Q: The target is a GFA family protein from a Rhodospirillaceae bacterium.

Target sequence: MPQEHKGGCLCGDIRYQVSSDPLVQCYCCCETCQGASGAPAVSWIAVRESGFEITAGKPVAYGSSPDVIREFCGHCGTALTYRNHGYPDDRFREALVAVTSVSLDNIEAFPPTELFHDNELPDWLPAEQLCPGAKRHHPKVGDHGQP

Starting minibinder: GLRFKLRIISRKTGEILKEKIVEVNSFDEGLDELINLVEEFIEEIKNEEDREEEKKELEEVIKMVEIVKEYSKEPGLVILDRGNFHVEIEPLN

Predicted complex (target, then binder):
């Protein structure tokens, strides 16, 4: 039986598949995710690059800082991927790609269980309302580019 | 071959600072040509006073192009904004 999850953008131009279990299922609440999406937080799954494939269409790639590349559909605007390549760790050879979890065909597959940068949420959206009981993380983020 | 339009644009003024159309055999070669264009511009400004920050910004763009080269095998629009510069590669149909 295939253990693949498929997804894509709102208009259907971009399709992808995820063929490995996520290492992380989270909301990111940082200002660059907010700027890129227009939402107070974005739900992501992080998978190994080897477990992610664009199967149709050509996303637009946008970079605004030296370590971050985001991909989205150029036709409908759906945010799809996020890659942060800060300082490569010489001991790790396989990169991760974050994929917007609600662009999956089955949005119930990988609900978020962690929050990143929840201190950047607006006052009107407390973290406990967004994701009750989530583990909270404030890792050092690389340089932020302009939107 | 594959054809790409490469641009370096001032984010302050909107002026096209460099523009080139290349014909190559792959997207990877197109991204190499974009790196070459950025390096050429760095060389043009390297001896000008008070442009050290701009040279740093352009060097960071090269790193961003190298990231794209690691993941992207298919031609696509890439837009890289760093400091005073908008740098892009656009596939031509």
């Amino acid at each position: 039986m295939p253990q693949e999850h498929k997804g894509g953008c709102l208009c259907g131009d971009i399709r992808y598949q995820v063929s490995s279990d996520p290492l992380v299922q989270c909301y990111c609440c940082c200002e660059t995710c907010q700027g890129a999406s227009g939402a107070p937080a974005v739900s992501w799954i992080a998978v190994r690059e080897s477990g992610f494939e664009i199967t149709a269409g050509k996303p637009v790639a946008y970079g605004s800082s030296p370590d971050v590349i985001r991909e989205f559909c150029g036709h409908c605007g759906t945010a799809l991927t996020y890659r942060n390549h800060g300082y490569p760790d010489d001991r790790f050879r396989e990169a991760l790609v974050a994929v917007t979890s609600v662009s999956l065909d089955n949005i119930e597959a990988f609900p978020p269980t962690e929050l990143f940068h929840d201190n950047e949420l607006p006052d009107w959206l407390p973290a406990e309302q967004l994701c009750p009981g989530a583990k909270r993380h404030h890792p050092k983020v690389g340089d932020h580019g302009q939107p | 071959g594959l054809r790409f339009k490469l641009r370096i644009i001032s984010r302050k003024t909107g002026e096209i600072l460099k523009e080139k159309i290349v014909e190559v055999n792959s997207f990877d070669e197109g991204l190499d040509e974009l790196i070459n264009l950025v390096e050429e511009f760095i060389e043009e400004i390297k001896n000008e006073e008070d442009r050290e920050e701009e040279k740093k910004e352009l060097e960071e763009v090269i790193k961003m192009v190298e990231i794209v080269k690691e993941y992207s095998k298919e031609p696509g629009l890439v837009i890289l904004d760093r400091g005073n510069f908008h740098v892009e590669i656009e596939p031509l149909n």

A: Every structure and effect described here is a computed prediction, with no binding measurements behind it.

Q: The first step changes the binder by Tyr71Asn and Leu77Phe. Tyr71 rests on target Arg83, while Leu77 touches target Val60 and pairs backbones with Ala61. What happens?

A: Predicted binding is reduced. Phe77 keeps its predecessor's contacts and Asn71 hydrogen-bonds to target His85, but binder Ile67 leaves target Asp67 and Ile69. Lost helix packing may outweigh the new bonds, including those in the nearby loop.

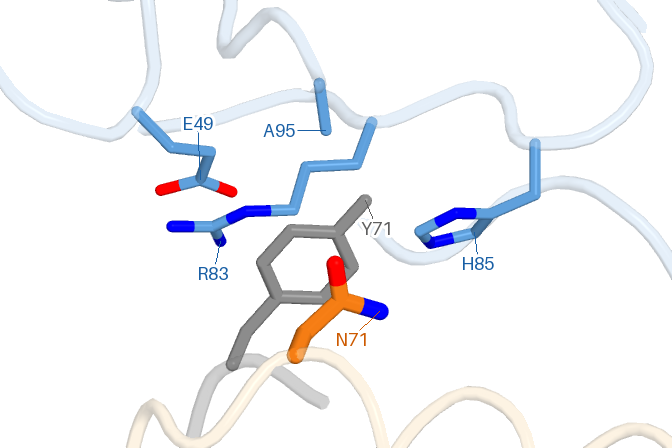
Tyr71Asn near target Arg83 and His85, with the old side chain gray, the new orange and target residues blue. In every panel, a dashed line is a polar contact in that particular model; the description keeps to bonds found in a majority of the models.

Q: What about Leu77Ile, beside target Val60, with Arg82Asp, where arginine lies against target Pro66?

A: The pair reduces predicted binding. Ile77 preserves leucine's contacts, whereas Asp82 finds no lasting partner, perhaps being too short to reach.

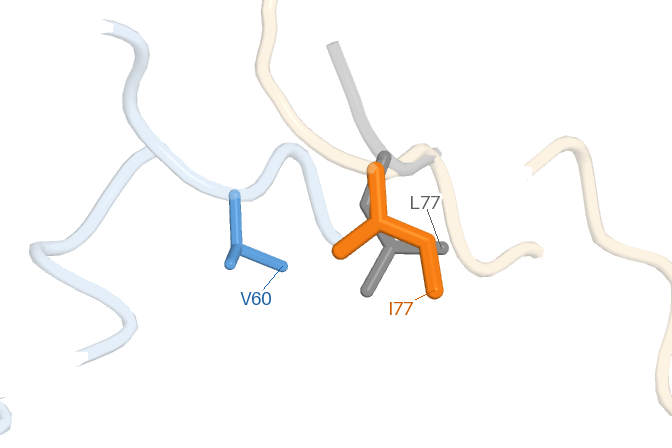
Leu77Ile beside target Val60.

Q: Next come Pro75Asp and Gly76Ser in the binder's loop. The proline grazes target Lys58, and the glycine has no regular contact.

A: Predicted binding is improved, and this becomes the parent for further changes. Asp75 forms a salt bridge with target Lys58, and Ser76 brushes target Pro59. Charge pairing is a plausible cause, though neither change is tested alone.

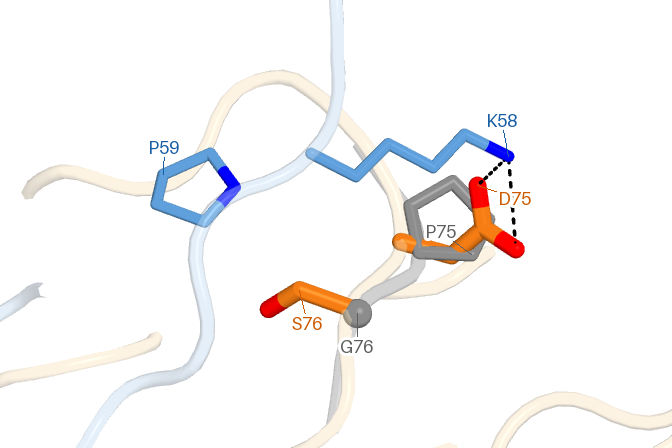
Pro75Asp and Gly76Ser with target Lys58 and Pro59.

Q: And Glu60Val with Arg82Gln? Both old residues touch target Pro66, and the arginine also meets target Ser65 and hydrogen-bonds to the Ser64 backbone.

A: Here predicted binding is reduced. Val60 still meets the proline, but Gln82 only skims the target, so losing arginine's hold may be responsible.

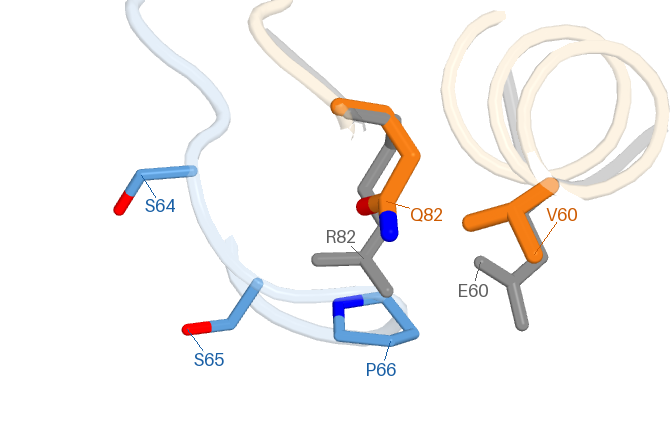
Glu60Val and Arg82Gln by target Ser64, Ser65 and Pro66.

Q: How do Tyr71Asn and Asp81Leu fare? The tyrosine covers target Ile69, Glu71 and Arg83; the aspartate hydrogen-bonds to target Tyr62 and, through its backbone, Gly63.

A: Predicted binding is greatly reduced, with no reliable placement of the binder. Removing an aromatic surface and a polar bonding group together probably weakens two anchors.

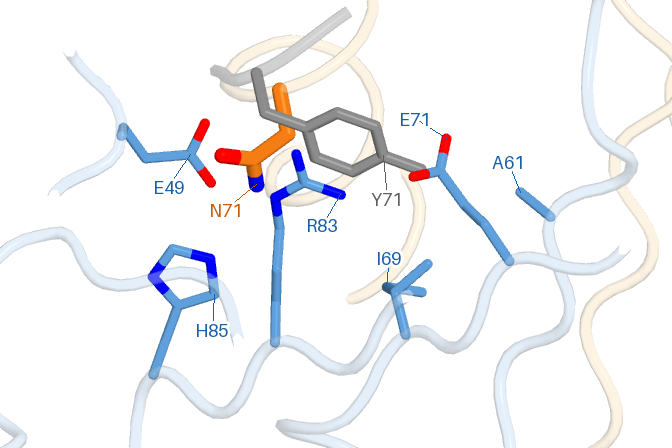
Tyr71Asn with target Ile69, Glu71 and Arg83.

Q: Consider Leu77Tyr and Ile79Val. Leu77 sits on target Val60, while Ile79, in the binder's third strand, touches target Tyr62 and pairs backbones with Ala61 and Gly63.

A: They sharply reduce predicted binding. All those contacts persist, so the contacts leave this loss unexplained.

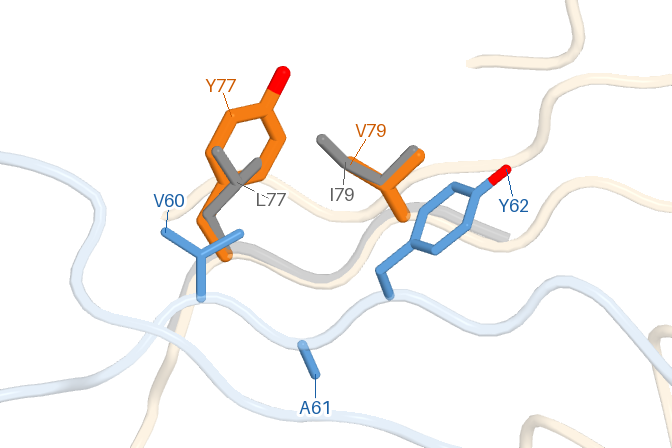
Leu77Tyr and Ile79Val against target Val60, Ala61 and Tyr62.

Q: What of Glu70Lys and Asp81Glu? Glu70 lightly touches target His85, and Asp81 bonds to target Tyr62.

A: Predicted binding is reduced. Lys70 has no stable contact, while Glu81 retains aspartate's bonds. Either the charge reversal or the longer acid could be at fault.

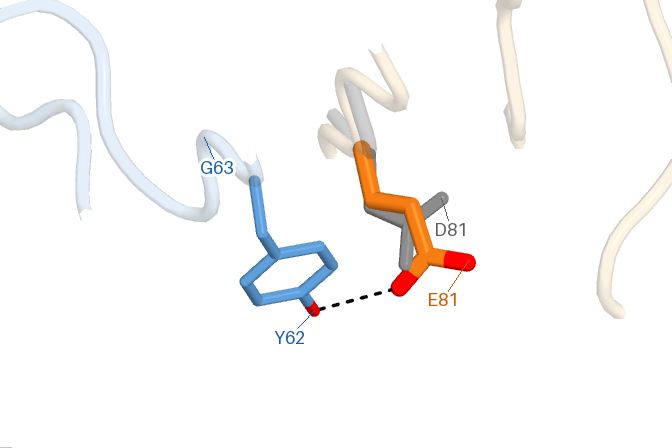
Asp81Glu beside target Tyr62 and Gly63.

Q: Now take Glu60Tyr and Leu80Met. Glu60 leans on target Pro66, and Leu80 just reaches target Gly63 and Ile69.

A: Predicted binding is much reduced, and the complex is too uncertain to assign contacts. A bulky ring might crowd the proline, but the methionine could also contribute.

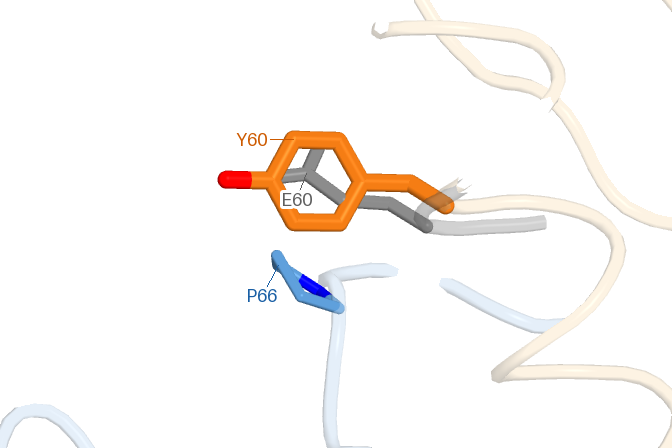
Glu60Tyr by target Pro66.

Q: Suppose Glu70Lys, near target His85, comes with Ile79Lys, where isoleucine contacts target Tyr62?

A: That reduces predicted binding. Lys70 again lacks a partner, and Lys79 keeps the backbone bonds but loses the tyrosine contact. That ring may prefer a branched, nonpolar neighbor.

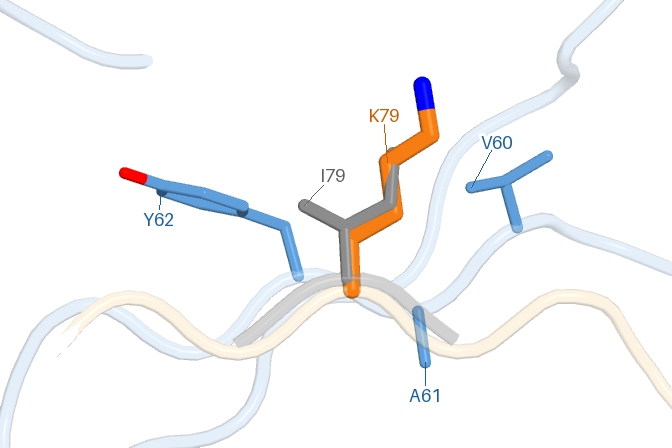
Ile79Lys with target Val60, Ala61 and Tyr62.

Q: Arg51Tyr and Ile67Met both lie in the binder's second helix. Arg51 has no settled target contact; Ile67 meets target Asp67, Ile69 and His85. What follows?

A: Predicted binding is improved, and both changes join the parent. Met67 adds target Val68 and Arg83 to those contacts, although binder Arg82 leaves target Pro66. Tyr51 stays out of the interface, so methionine's flexible reach is the likelier, though unproven, explanation.

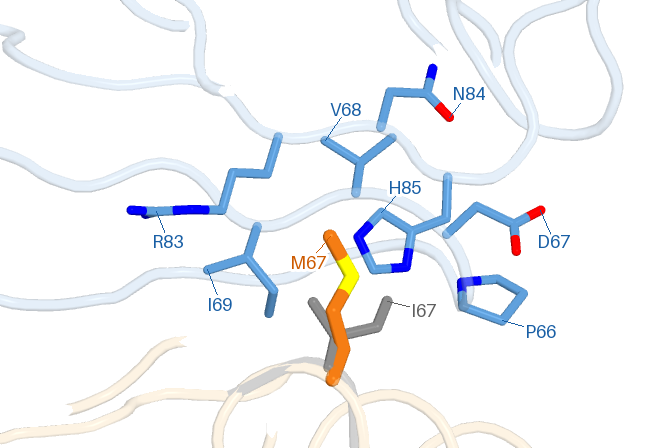
Ile67Met among target Asp67, Val68, Ile69, Arg83 and His85.

Q: How about Met64Leu with Arg82Glu? Met64 lies along target Gly63, Ser65 and Pro66, and Arg82 bonds to the target's Ser64 backbone.

A: The result is reduced predicted binding. Leu64 shifts to target Asp67 and Ile69, and Glu82 touches target Pro66 without the hydrogen bond. Binder Met67 loses some packing, and binder Glu60 approaches target Asp67, where like charges may repel.

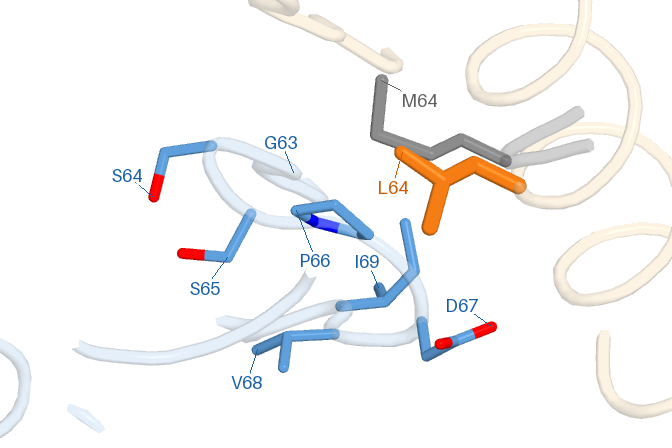
Met64Leu along target residues Gly63 to Ile69.

Q: And Val68Asn with Leu77Ile? Binder Val68 presses on target Ile69, and Leu77 on target Val60.

A: Predicted binding is strongly reduced, and no dependable arrangement emerges. A polar amide probably suits the isoleucine poorly, though Leu77Ile also appears in an earlier loss.

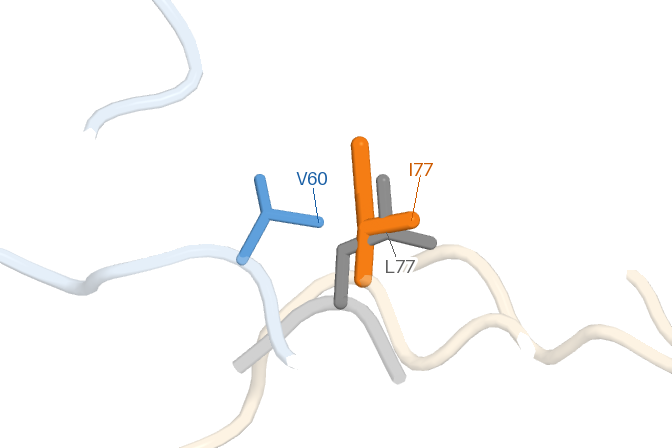
Leu77Ile next to target Val60.

Q: The next step pairs Tyr71Gln with Val78Trp. Tyr71 spans target Ile69, Glu71 and Arg83, and Val78 touches target Ala61.

A: It greatly reduces predicted binding and leaves the binder's position uncertain. Losing the tyrosine ring, forcing tryptophan into a small space, or both could explain it.

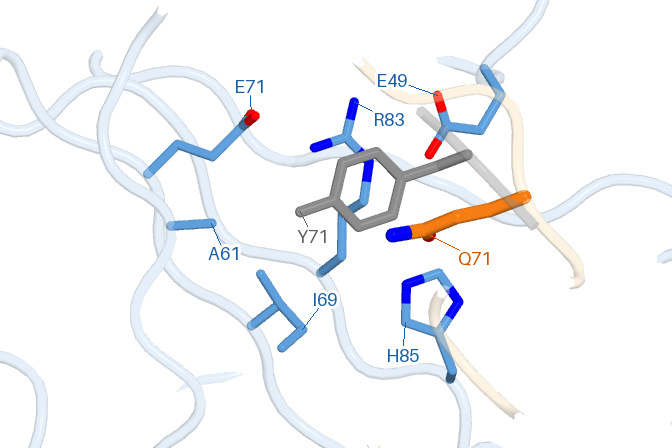
Tyr71Gln near target Ile69, Glu71 and Arg83.

Q: What does Arg82His do alone, given arginine's bond to the target's Ser64 backbone?

A: Predicted binding is reduced. His82 rests on target Pro66 without that bond, suggesting that arginine's long reach as a hydrogen-bond donor is useful.

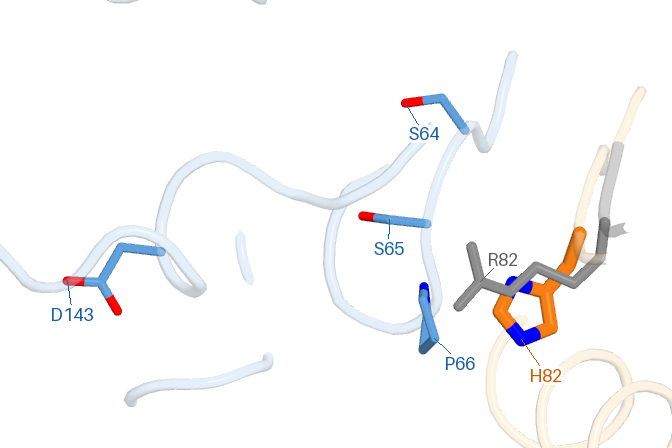
Arg82His by target Ser64, Ser65 and Pro66.

Q: What if Met64Asn accompanies Arg82Glu, replacing the methionine on target Gly63, Ser65 and Pro66 and the arginine bonded to target Ser64?

A: Predicted binding is heavily reduced. Asn64 bonds to the backbone of target Ser65 and Asp67 and touches Ile69, while Glu82 meets target Pro66. Leucine costs less alongside the same Arg82Glu, so nonpolar packing seems worth more here than added hydrogen bonds.

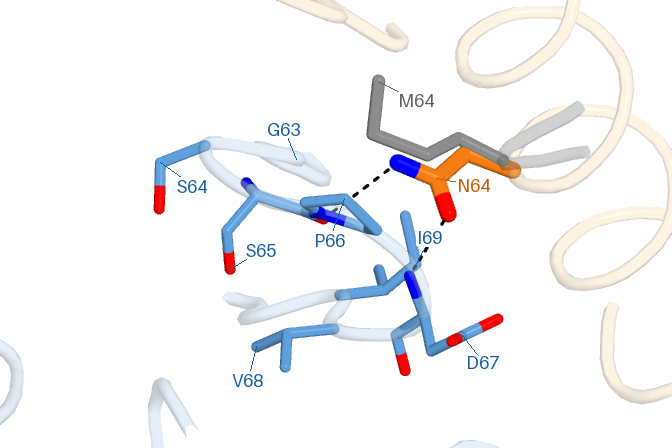
Met64Asn along target residues Gly63 to Ile69.

Q: And Met64Arg with Met67Arg? These methionines cover much of the target from Gly63 to Ile69, plus Arg83 and His85.

A: Predicted binding is severely reduced, with no trustworthy bound structure. Burying two charges in place of nonpolar side chains is probably costly.

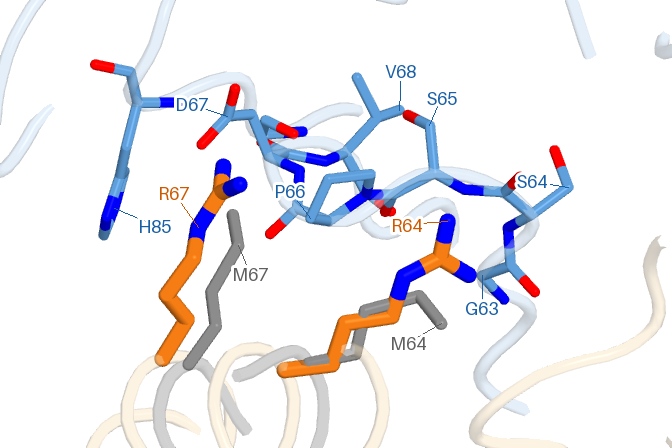
Met64Arg and Met67Arg overlaid on the parent's pose, near target Pro66, Asp67, Arg83 and His85.

Q: Glu60Asp shortens the acid resting on target Pro66. What is the effect?

A: It improves predicted binding and is carried into the parent. Asp60 touches the same proline, so the contacts offer no clear reason.

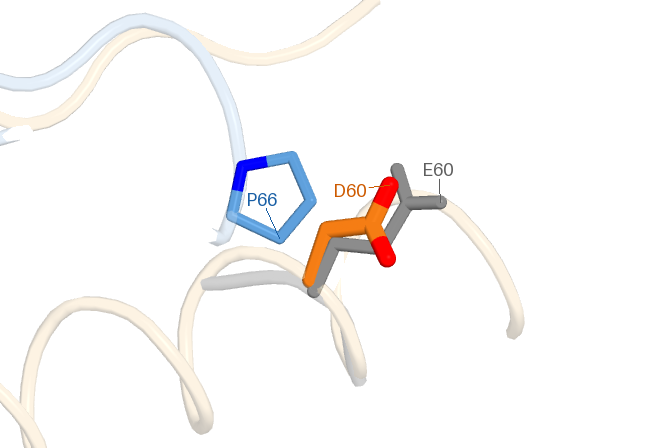
Glu60Asp beside target Pro66.

Q: What about Glu74Asp and Arg82Ile? Glu74 has no consistent partner, and Arg82 bonds to target Ser64.

A: Predicted binding is essentially unchanged, so the parent stays. Asp74 grazes target Lys58, and Ile82 lies against target Ser64 and Ser65. With neighboring contacts also shifting, new packing may offset the missing bond.

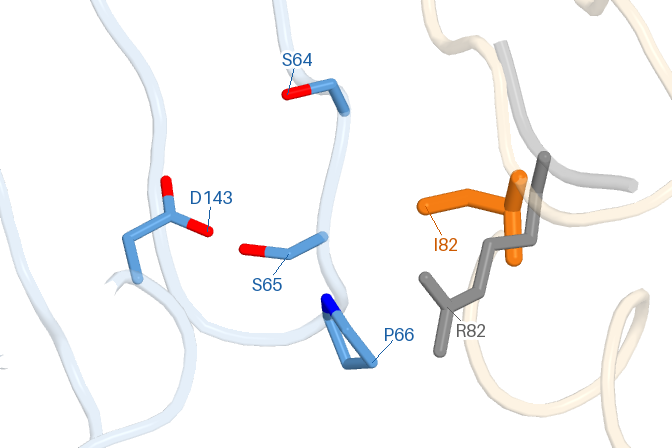
Arg82Ile with target Ser64, Ser65 and Pro66.

Q: And Ser72Ile, at a binder loop residue with no sustained target contact?

A: Predicted binding is reduced. Ile72 settles on target Ile69 and Glu71, while binder Tyr71 leaves them for target Glu49 and His85. The new side chain apparently displaces a more useful one.

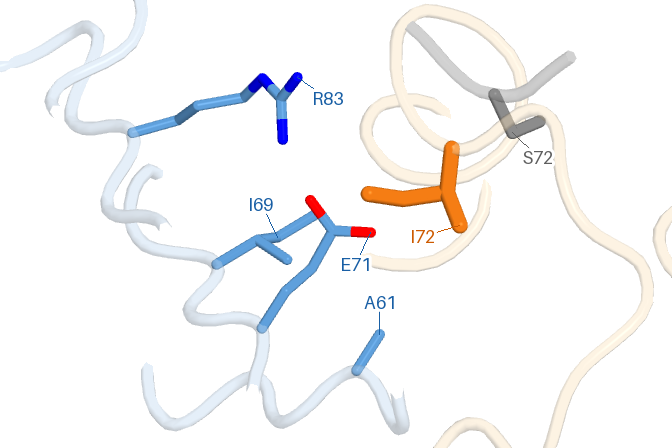
Ser72Ile near target Ile69 and Glu71.

Q: Which design is best overall?

A: The one carrying Arg51Tyr, Glu60Asp, Ile67Met, Pro75Asp and Gly76Ser. Its predicted binding is greatly improved over the start, and its interface is modelled with confidence.

Final sequence: GLRFKLRIISRKTGEILKEKIVEVNSFDEGLDELINLVEEFIEEIKNEEDYEEEKKELEDVIKMVEMVKEYSKEDSLVILDRGNFHVEIEPLN

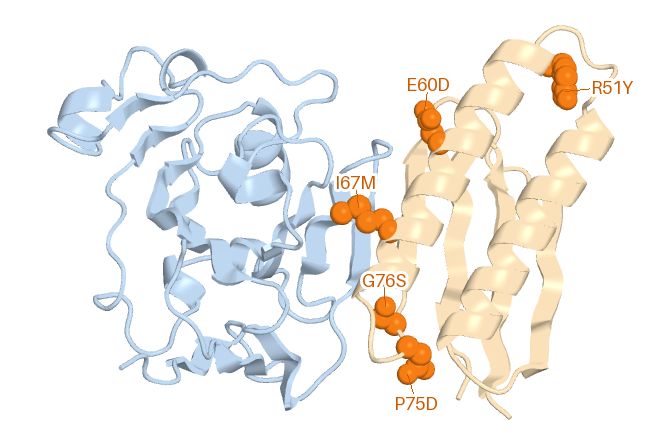
The final complex, with the target pale blue, the binder pale orange and changed side chains as orange spheres.

Q: What does this target want from a binder?

A: The predictions favor backbone pairing of binder Leu77, Ile79 and Asp81 with target Ala61 and Gly63. Their side chains supply nonpolar packing on target Val60 and Tyr62, and a short acid that bonds to that tyrosine.

On the binder's helix, they favor flexible, nonpolar Met64 and Met67 over the target loop around Pro66, Val68 against target Ile69, and aromatic Tyr71 across target Ile69, Glu71 and Arg83. At the edges, they favor binder Asp60 by target Pro66, Asp75 opposite target Lys58, and Arg82 reaching target Ser64, although isoleucine is tolerated there alongside Glu74Asp.

They disfavor polar or charged replacements at the packing positions, larger rings at binder positions 60, 77 and 78, and bulk at 72 that displaces Tyr71. Most of these lessons come from paired changes, so the preferences at binder positions 60, 72 and 82, each also changed alone, have the most direct support.